Nanobody variants against a PTS EIIA type-2 domain-containing protein

The target is a PTS EIIA type-2 domain-containing protein: MTEIKEVIREELIKMELKKRNKREVILELIDLLYEYGVVKDKEKFFEDVWAREQITPTGVGFGVAIPHAKSSAVVSPVVAIGKSSRGVDFEAIDDKPVHLVFLIGVPENARDLHLKILSSLSRRLVHEEFREALMRAKSPHEIVEILSKNIEG

The starting nanobody, numbered sequentially along its chain: QVQLQESGGGLVQAGGSLRLSCTTSGFTSSIPVISWFRQAPGEEREFVGAILPKLGFIYYADSVKGRFTISRDNAKNTFYLQMNSLKTEDTAVYYCAAATGLAIKATRPSDYNYWGQGTQVTVSS

Backbone model:
């Protein structure tokens, strides 16, 4: 039911990540979510994302990482997006730098909503053309437009 | 008890095709990574390909790219390796493996927690 366009905001897109490793990039994106007001407890959300990352790696290859968690620290379903032209050491499964990071958060009582958001993103991210469009985008507005196109899987 | 079981191996002439199956059982949650490895006599296990079943990302070793295809069934408890245009150098014991624990690298056998017993594939010229 939840469409990707419903959880993405221009204000939650960083066009160039400042940090270069997995832990610090996750923290950088959590700070963005906290400043926006959708995360009420940065430390709790980081703990939940980090714990999930230790179970299953989310640096899925092809320059993409999709860290995620359900957490009591999250007020409403949301995705924070970060781009890195320099590349992030996200310990990706293919041993290559990550250039697109999608941090997904949902409230604790959201059952498997985070998995639905993850699945929706993954169906599009497996396509090289889609990833290249996101990398060429020059503004948060363009990122939102690309993600909001009605290309449903 | 978590188990992986391969099937579908056999003898085939070069240029032929085989489809291997990996049936999974006993997992309490979704499997993050399923991979195929192969081992020829006297050699180390070689990565063939991997699937992240939840996310749909699929990886292939360069030596099989374009010839082999990984897929899963609708019940999501069986994974397939479709091997086309087989060559004599594809002769090996093929294993499926699953990683359910800590962060892993798809190509690294030591990162996989569970292994099947293997199925022999022999490609004759």
């Amino acid at each position: 039911m939840t469409e990707i366009k419903e959880v993405i905001r221009e204000e939650l897109i960083k066009m160039e990540l400042k940090k270069r490793n997995k832990r610090e990039v996750i923290l950088e994106l959590i700070d963005l979510l906290y400043e926006y007001g959708v995360v009420k407890d940065k430390e709790k959300f980081f703990e939940d994302v980090w714990a999930r990352e230790q179970i299953t790696p989310t640096g899925v290859g092809f320059g993409v990482a999709i860290p995620h968690a359900k957490s009591s620290a999250v007020v409403s379903p949301v995705v924070a997006i970060g781009k890195s032209s320099r590349g992030v050491d996200f310990e990706a499964i293919d041993d290559k730098p990550v250039h697109l990071v999608f941090l997904i958060g949902v409230p604790e009582n959201a059952r498997d909503l985070h998995l639905k958001i993850l699945s929706s993103l993954s169906r599009r991210l497996v396509h090289e053309e889609f990833r290249e469009a996101l990398m060429r985008a020059k503004s948060p507005h363009e990122i939102v437009e690309i993600l909001s196109k009605n290309i449903e899987g | 008890q978590v188990q992986l079981q391969e099937s579908g191996g056999g003898l085939v002439q070069a240029g032929g095709s085989l489809r291997l199956s990996c049936t999974t059982s006993g997992f309490t949650s979704s499997i993050p990574v399923i991979s195929w490895f192969r081992q020829a006599p006297g050699e180390e296990r070689e990565f063939v390909g991997a699937i992240l079943p939840k996310l749909g990302f699929i990886y292939y070793a360069d030596s099989v790219k374009g010839r082999f295809t990984i897929s899963r069934d609708n019940a999501k408890n069986t994974f397939y390796l479709q091997m086309n245009s087989l060559k004599t150098e594809d002769t090996a014991v093929y294993y499926c493996a699953a990683a359910t624990g800590l962060a892993i690298k798809a190509t690294r056998p030591s990162d996989y927690n569970y292994w099947g017993q293997g199925t022999q594939v022999t490609v004759s010229s």

All structures and effects on binding described here are a model's predictions, and none has been measured.

What does T100→S do in the nanobody's CDR3? Computed binding stays about the same. Neither side chain makes a lasting contact with the target, so the lost methyl group probably matters little. The starting design remains the parent sequence, on which the next variant is built.

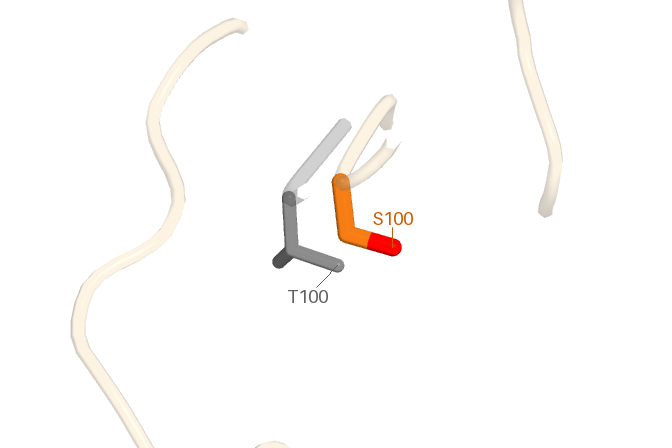
T100→S, with the old side chain gray and the new one orange; target residues, blue in other close-ups, are too distant to appear. Here and below, any dashes link polar atoms that lie close in one sampled model; the discussion ignores those that don't recur across predictions.

How does F57→A + L102→K, spanning CDR2 and CDR3, fare? The pair is computed to be unfavorable and is dropped. F57 lies against target V60, F62, S122, L125 and V126, while L102 only grazes target Q54 and I55. The variant cannot be placed reliably. Removing a ring from that largely hydrophobic patch is a plausible cause, but the lysine may contribute.

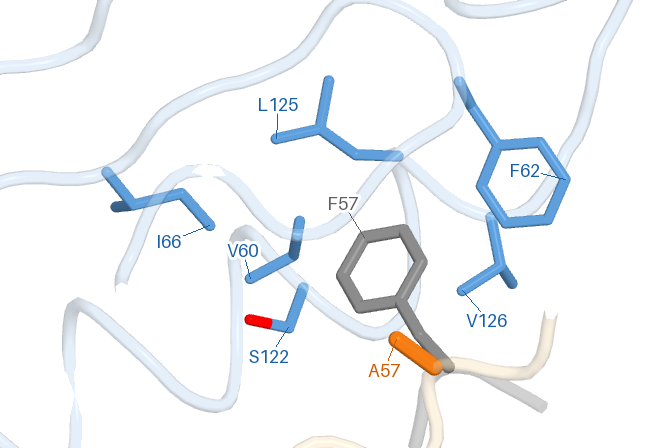
F57→A beside target V60, F62, S122, L125 and V126.

What follows from L55→I in CDR2? Computed binding goes down sharply, so leucine stays. L55 touches target V60, L118 and S122, whereas the isoleucine variant has no well-defined binding position. The two residues are equally large and both hydrophobic, which suggests that branching next to the backbone fits poorly here.

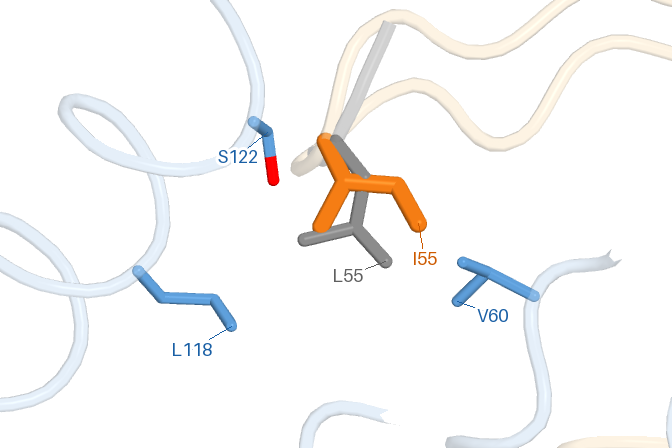
L55→I, overlaid on the parent pose, with target V60, L118 and S122.

How does the single substitution F57→V compare? It is expected to hurt badly and is set aside. The modelled complex becomes uncertain. Valine is hydrophobic but probably too short to cover the surface that the ring spans, from the target's loop at V60 and F62 to its helix at L125 and V126.

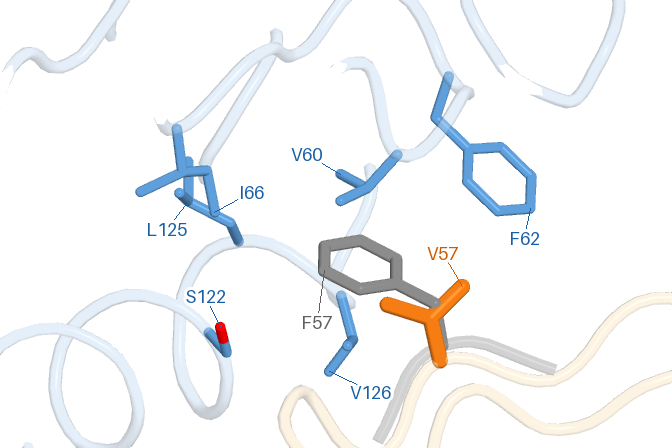
F57→V, overlaid on the parent pose, with target V60, F62, L125 and V126.

What happens with L52→W in CDR2? This variant is predicted to bind much more weakly, and the parent sequence stands. L52 rests on target V60, but with tryptophan no trustworthy arrangement emerges. The bulky double ring may crowd a space that suits leucine.

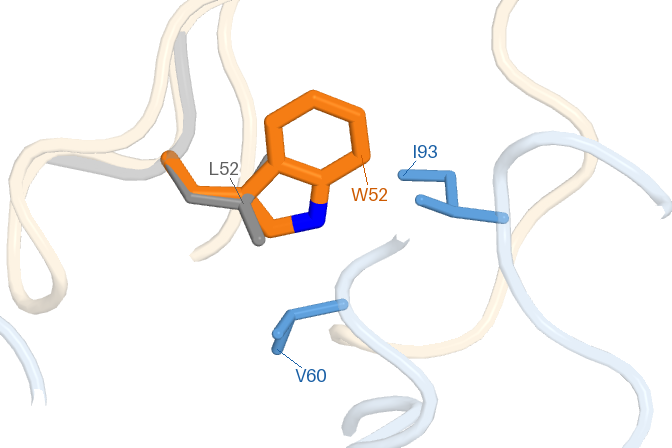
L52→W, overlaid on the parent pose, with target V60 and I93.

What does a positive charge do in F57→K? It is computed to be strongly unfavorable, so phenylalanine is retained. Where the lysine would sit is unclear. It presumably offers the target's nonpolar patch less surface than a flat ring does, and burying its charge would be costly.

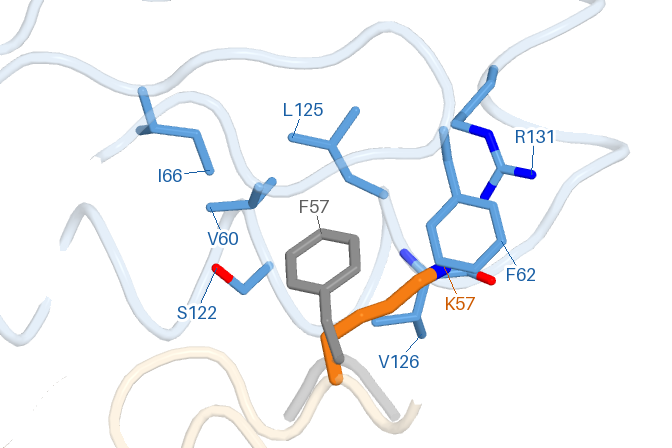
F57→K, overlaid on the parent pose, with target V60, F62, L125, V126 and R131.

What is the effect of A106→I in CDR3? Computed binding goes up, and the variant becomes the parent sequence. Both residues lie against target I93 and form a backbone-to-backbone hydrogen bond with it. Since the partner is unchanged, the gain may come from a larger hydrophobic side chain covering it more fully.

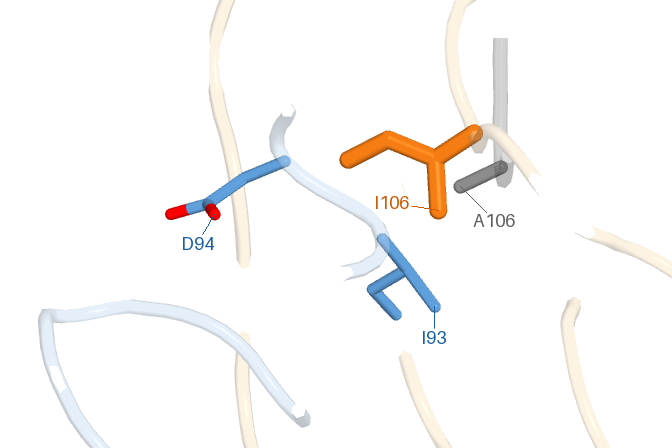
A106→I beside target I93 and D94.

How does L55→I + K105→L perform? Together these substitutions are expected to hurt greatly, and neither is kept. In the parent sequence, L55 touches target S122, while K105 in CDR3 forms a salt bridge with target D95 and a hydrogen bond to the backbone of target A92. The variant's own contacts are uncertain. Losing the charge could matter, but L55→I is already very unfavorable alone, so the cost of K105→L is unknown.

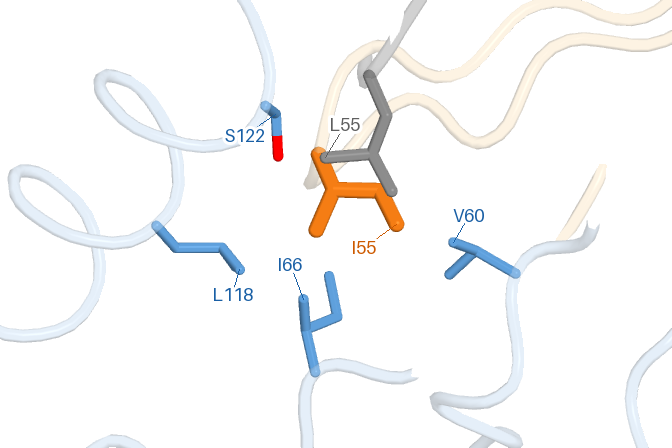
L55→I beside target V60, I66, L118 and S122.

What about G101→Y in CDR3? The prediction is weaker binding, so glycine stays. The backbone of G101 hydrogen-bonds to target T56, whereas tyrosine merely brushes target I55 and T56. Glycine's flexibility may let the loop take the shape that this bond requires.

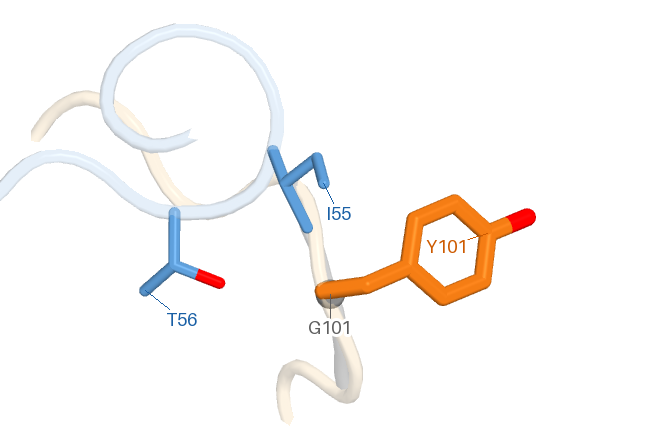
G101→Y beside target I55 and T56.

And one position along, what does L102→Y do? It is computed to be favorable and joins the parent sequence. Leucine leans on target I55, while tyrosine lies against the neighboring Q54 in the same helix. The nanobody's P32, in CDR1, also picks up a contact with target T56. A side chain with a polar group may be a better neighbor for the glutamine.

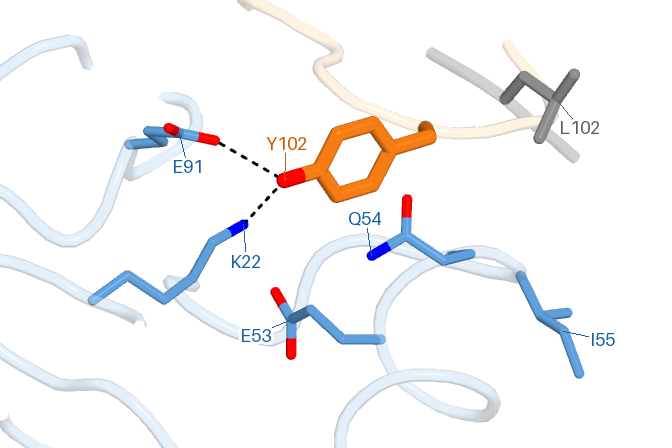
L102→Y beside target K22, E53, Q54, I55 and E91.

What comes of L52→V + G56→D, both in CDR2? Computed binding falls steeply, and the pair is discarded. L52 contacts target V60 and I93, and G56 just reaches target V126, but the variant has no dependable placement. Valine may be too short, or aspartate may bring a charge too near a hydrophobic surface. This variant cannot separate the two.

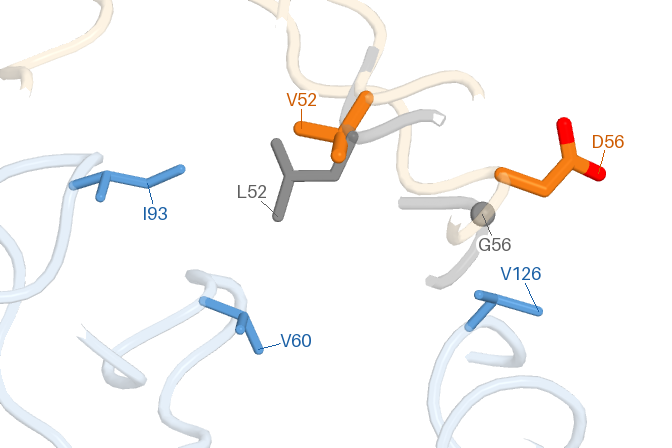
L52→V + G56→D beside target V60, I93 and V126.

How does an aromatic ring fare in L55→F? Predicted binding is essentially unchanged, and the parent sequence keeps leucine. L55 touches target L118 and S122, with a backbone hydrogen bond to the latter. Phenylalanine keeps L118 and trades S122 for target T58, V60, I66 and H68. The nanobody's K54 gains a hydrogen bond to target H68 and contact with L118, and its Y59 gains a hydrogen bond to the backbone of target G61. More contacts need not mean tighter computed binding.

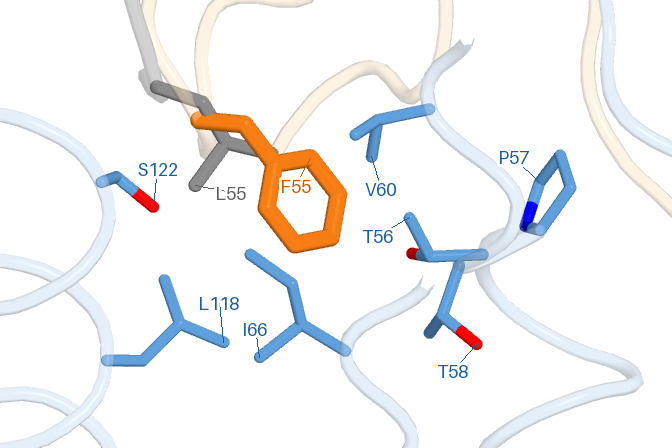
L55→F beside target T58, V60, I66, L118 and S122.

What does Y59→F + A103→R bring? The combination is expected to help, and both substitutions are carried forward. Without its hydroxyl, CDR2 position 59 gives up a hydrogen bond to the backbone of target V60, but the ring still meets target F62 and I93 and now also G61 and D94. In CDR3, neither A103 nor R103 touches the target consistently. Better seating of the ring or longer-range attraction between arginine and acidic target residues could explain the gain, but neither substitution is tested alone.

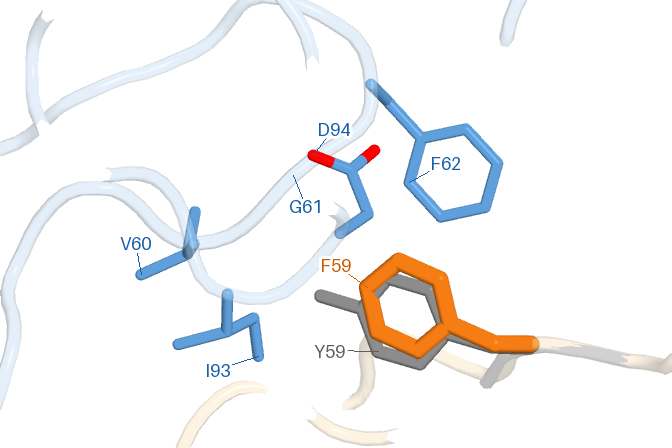
Y59→F beside target V60, G61, F62, I93 and D94.

How does a polar side chain do in L55→Q? Computed binding goes down, and leucine is retained. Glutamine still reaches target V60, but the contacts with target L118 and S122 disappear, including the backbone hydrogen bond. The nanobody's K54 also comes close to target R52, another positive charge. Poorer packing and repulsion may both contribute.

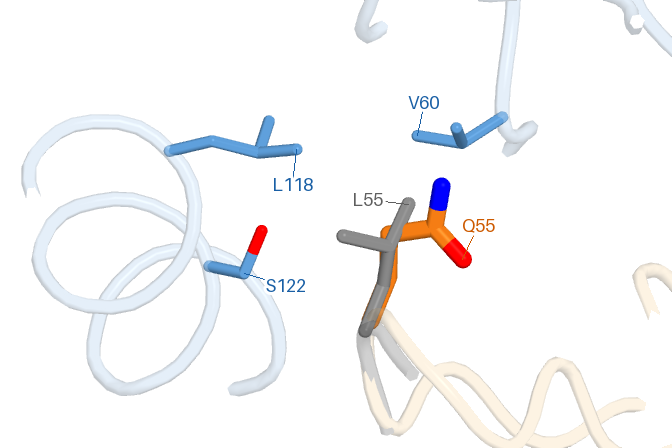
L55→Q beside target V60, L118 and S122.

What is the result of L52→W + F57→L? The variant is predicted to bind far more weakly and is not kept. In the parent sequence both residues touch target V60, with L52 extending to target I93 and F57 to target F62, L125 and V126. How the variant would dock is unresolved. Because L52→W is very unfavorable by itself, this says little about leucine at position 57.

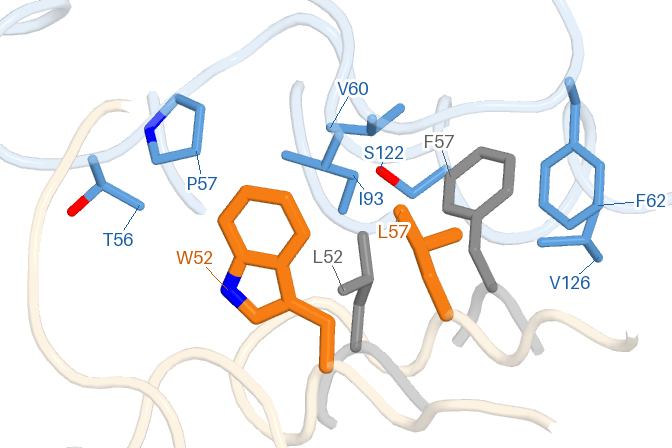
L52→W + F57→L beside target V60, F62, I93, S122 and V126.

What happens when a CDR3 side chain shrinks in Y102→S? The nanobody is predicted to bind more tightly, and serine is adopted. Tyrosine touches target Q54 and I55 in the parent sequence, while serine touches only Q54. The contacts do not explain the gain, though both tyrosine and serine have a hydroxyl that leucine lacks, so polarity may matter more than bulk.

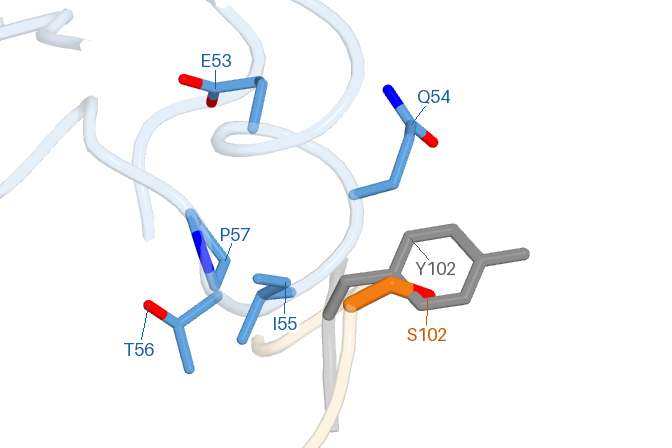
Y102→S beside target E53, Q54, I55, T56 and P57.

The best design of the series carries Y59→F + L102→S + A103→R + A106→I. Its interface is modelled with confidence, and its computed binding is far better than that of the starting nanobody.

Its sequence is: QVQLQESGGGLVQAGGSLRLSCTTSGFTSSIPVISWFRQAPGEEREFVGAILPKLGFIFYADSVKGRFTISRDNAKNTFYLQMNSLKTEDTAVYYCAAATGSRIKITRPSDYNYWGQGTQVTVSS

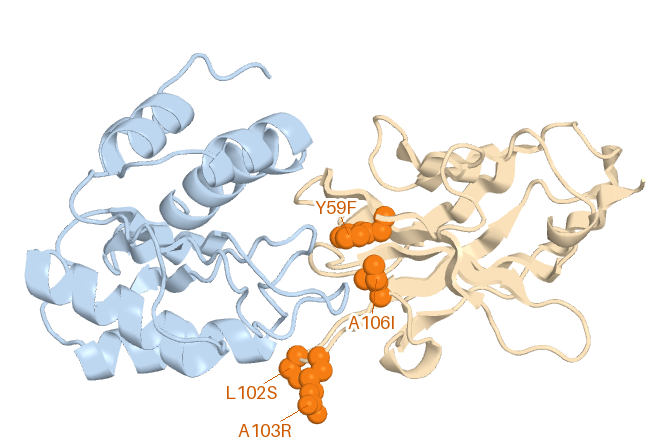
The whole final complex, with the target pale blue, the nanobody pale orange and the side chains that differ from the start as orange spheres.

The predictions favor a binder whose CDR2 fits closely against the hydrophobic surface around target V60, F62, I93, L118, L125 and V126. That means leucine at nanobody position 52, leucine or phenylalanine at 55, and phenylalanine at 57. Phenylalanine at 59 is favored in combination with arginine at 103.

In CDR3, they favor glycine at 101, a small polar residue at 102 beside target Q54, and isoleucine at 106, which combines hydrophobic contact with a backbone hydrogen bond to target I93. The best design also rests I104 on target P57 and I93 and keeps the salt bridge from K105 to target D95, although no variant isolates either contribution.

The changes to avoid, by these predictions, are tryptophan at 52, isoleucine or glutamine at 55, valine or lysine in place of the ring at 57, and tyrosine at 101. On this target, the shape of a side chain appears to count as much as its hydrophobicity.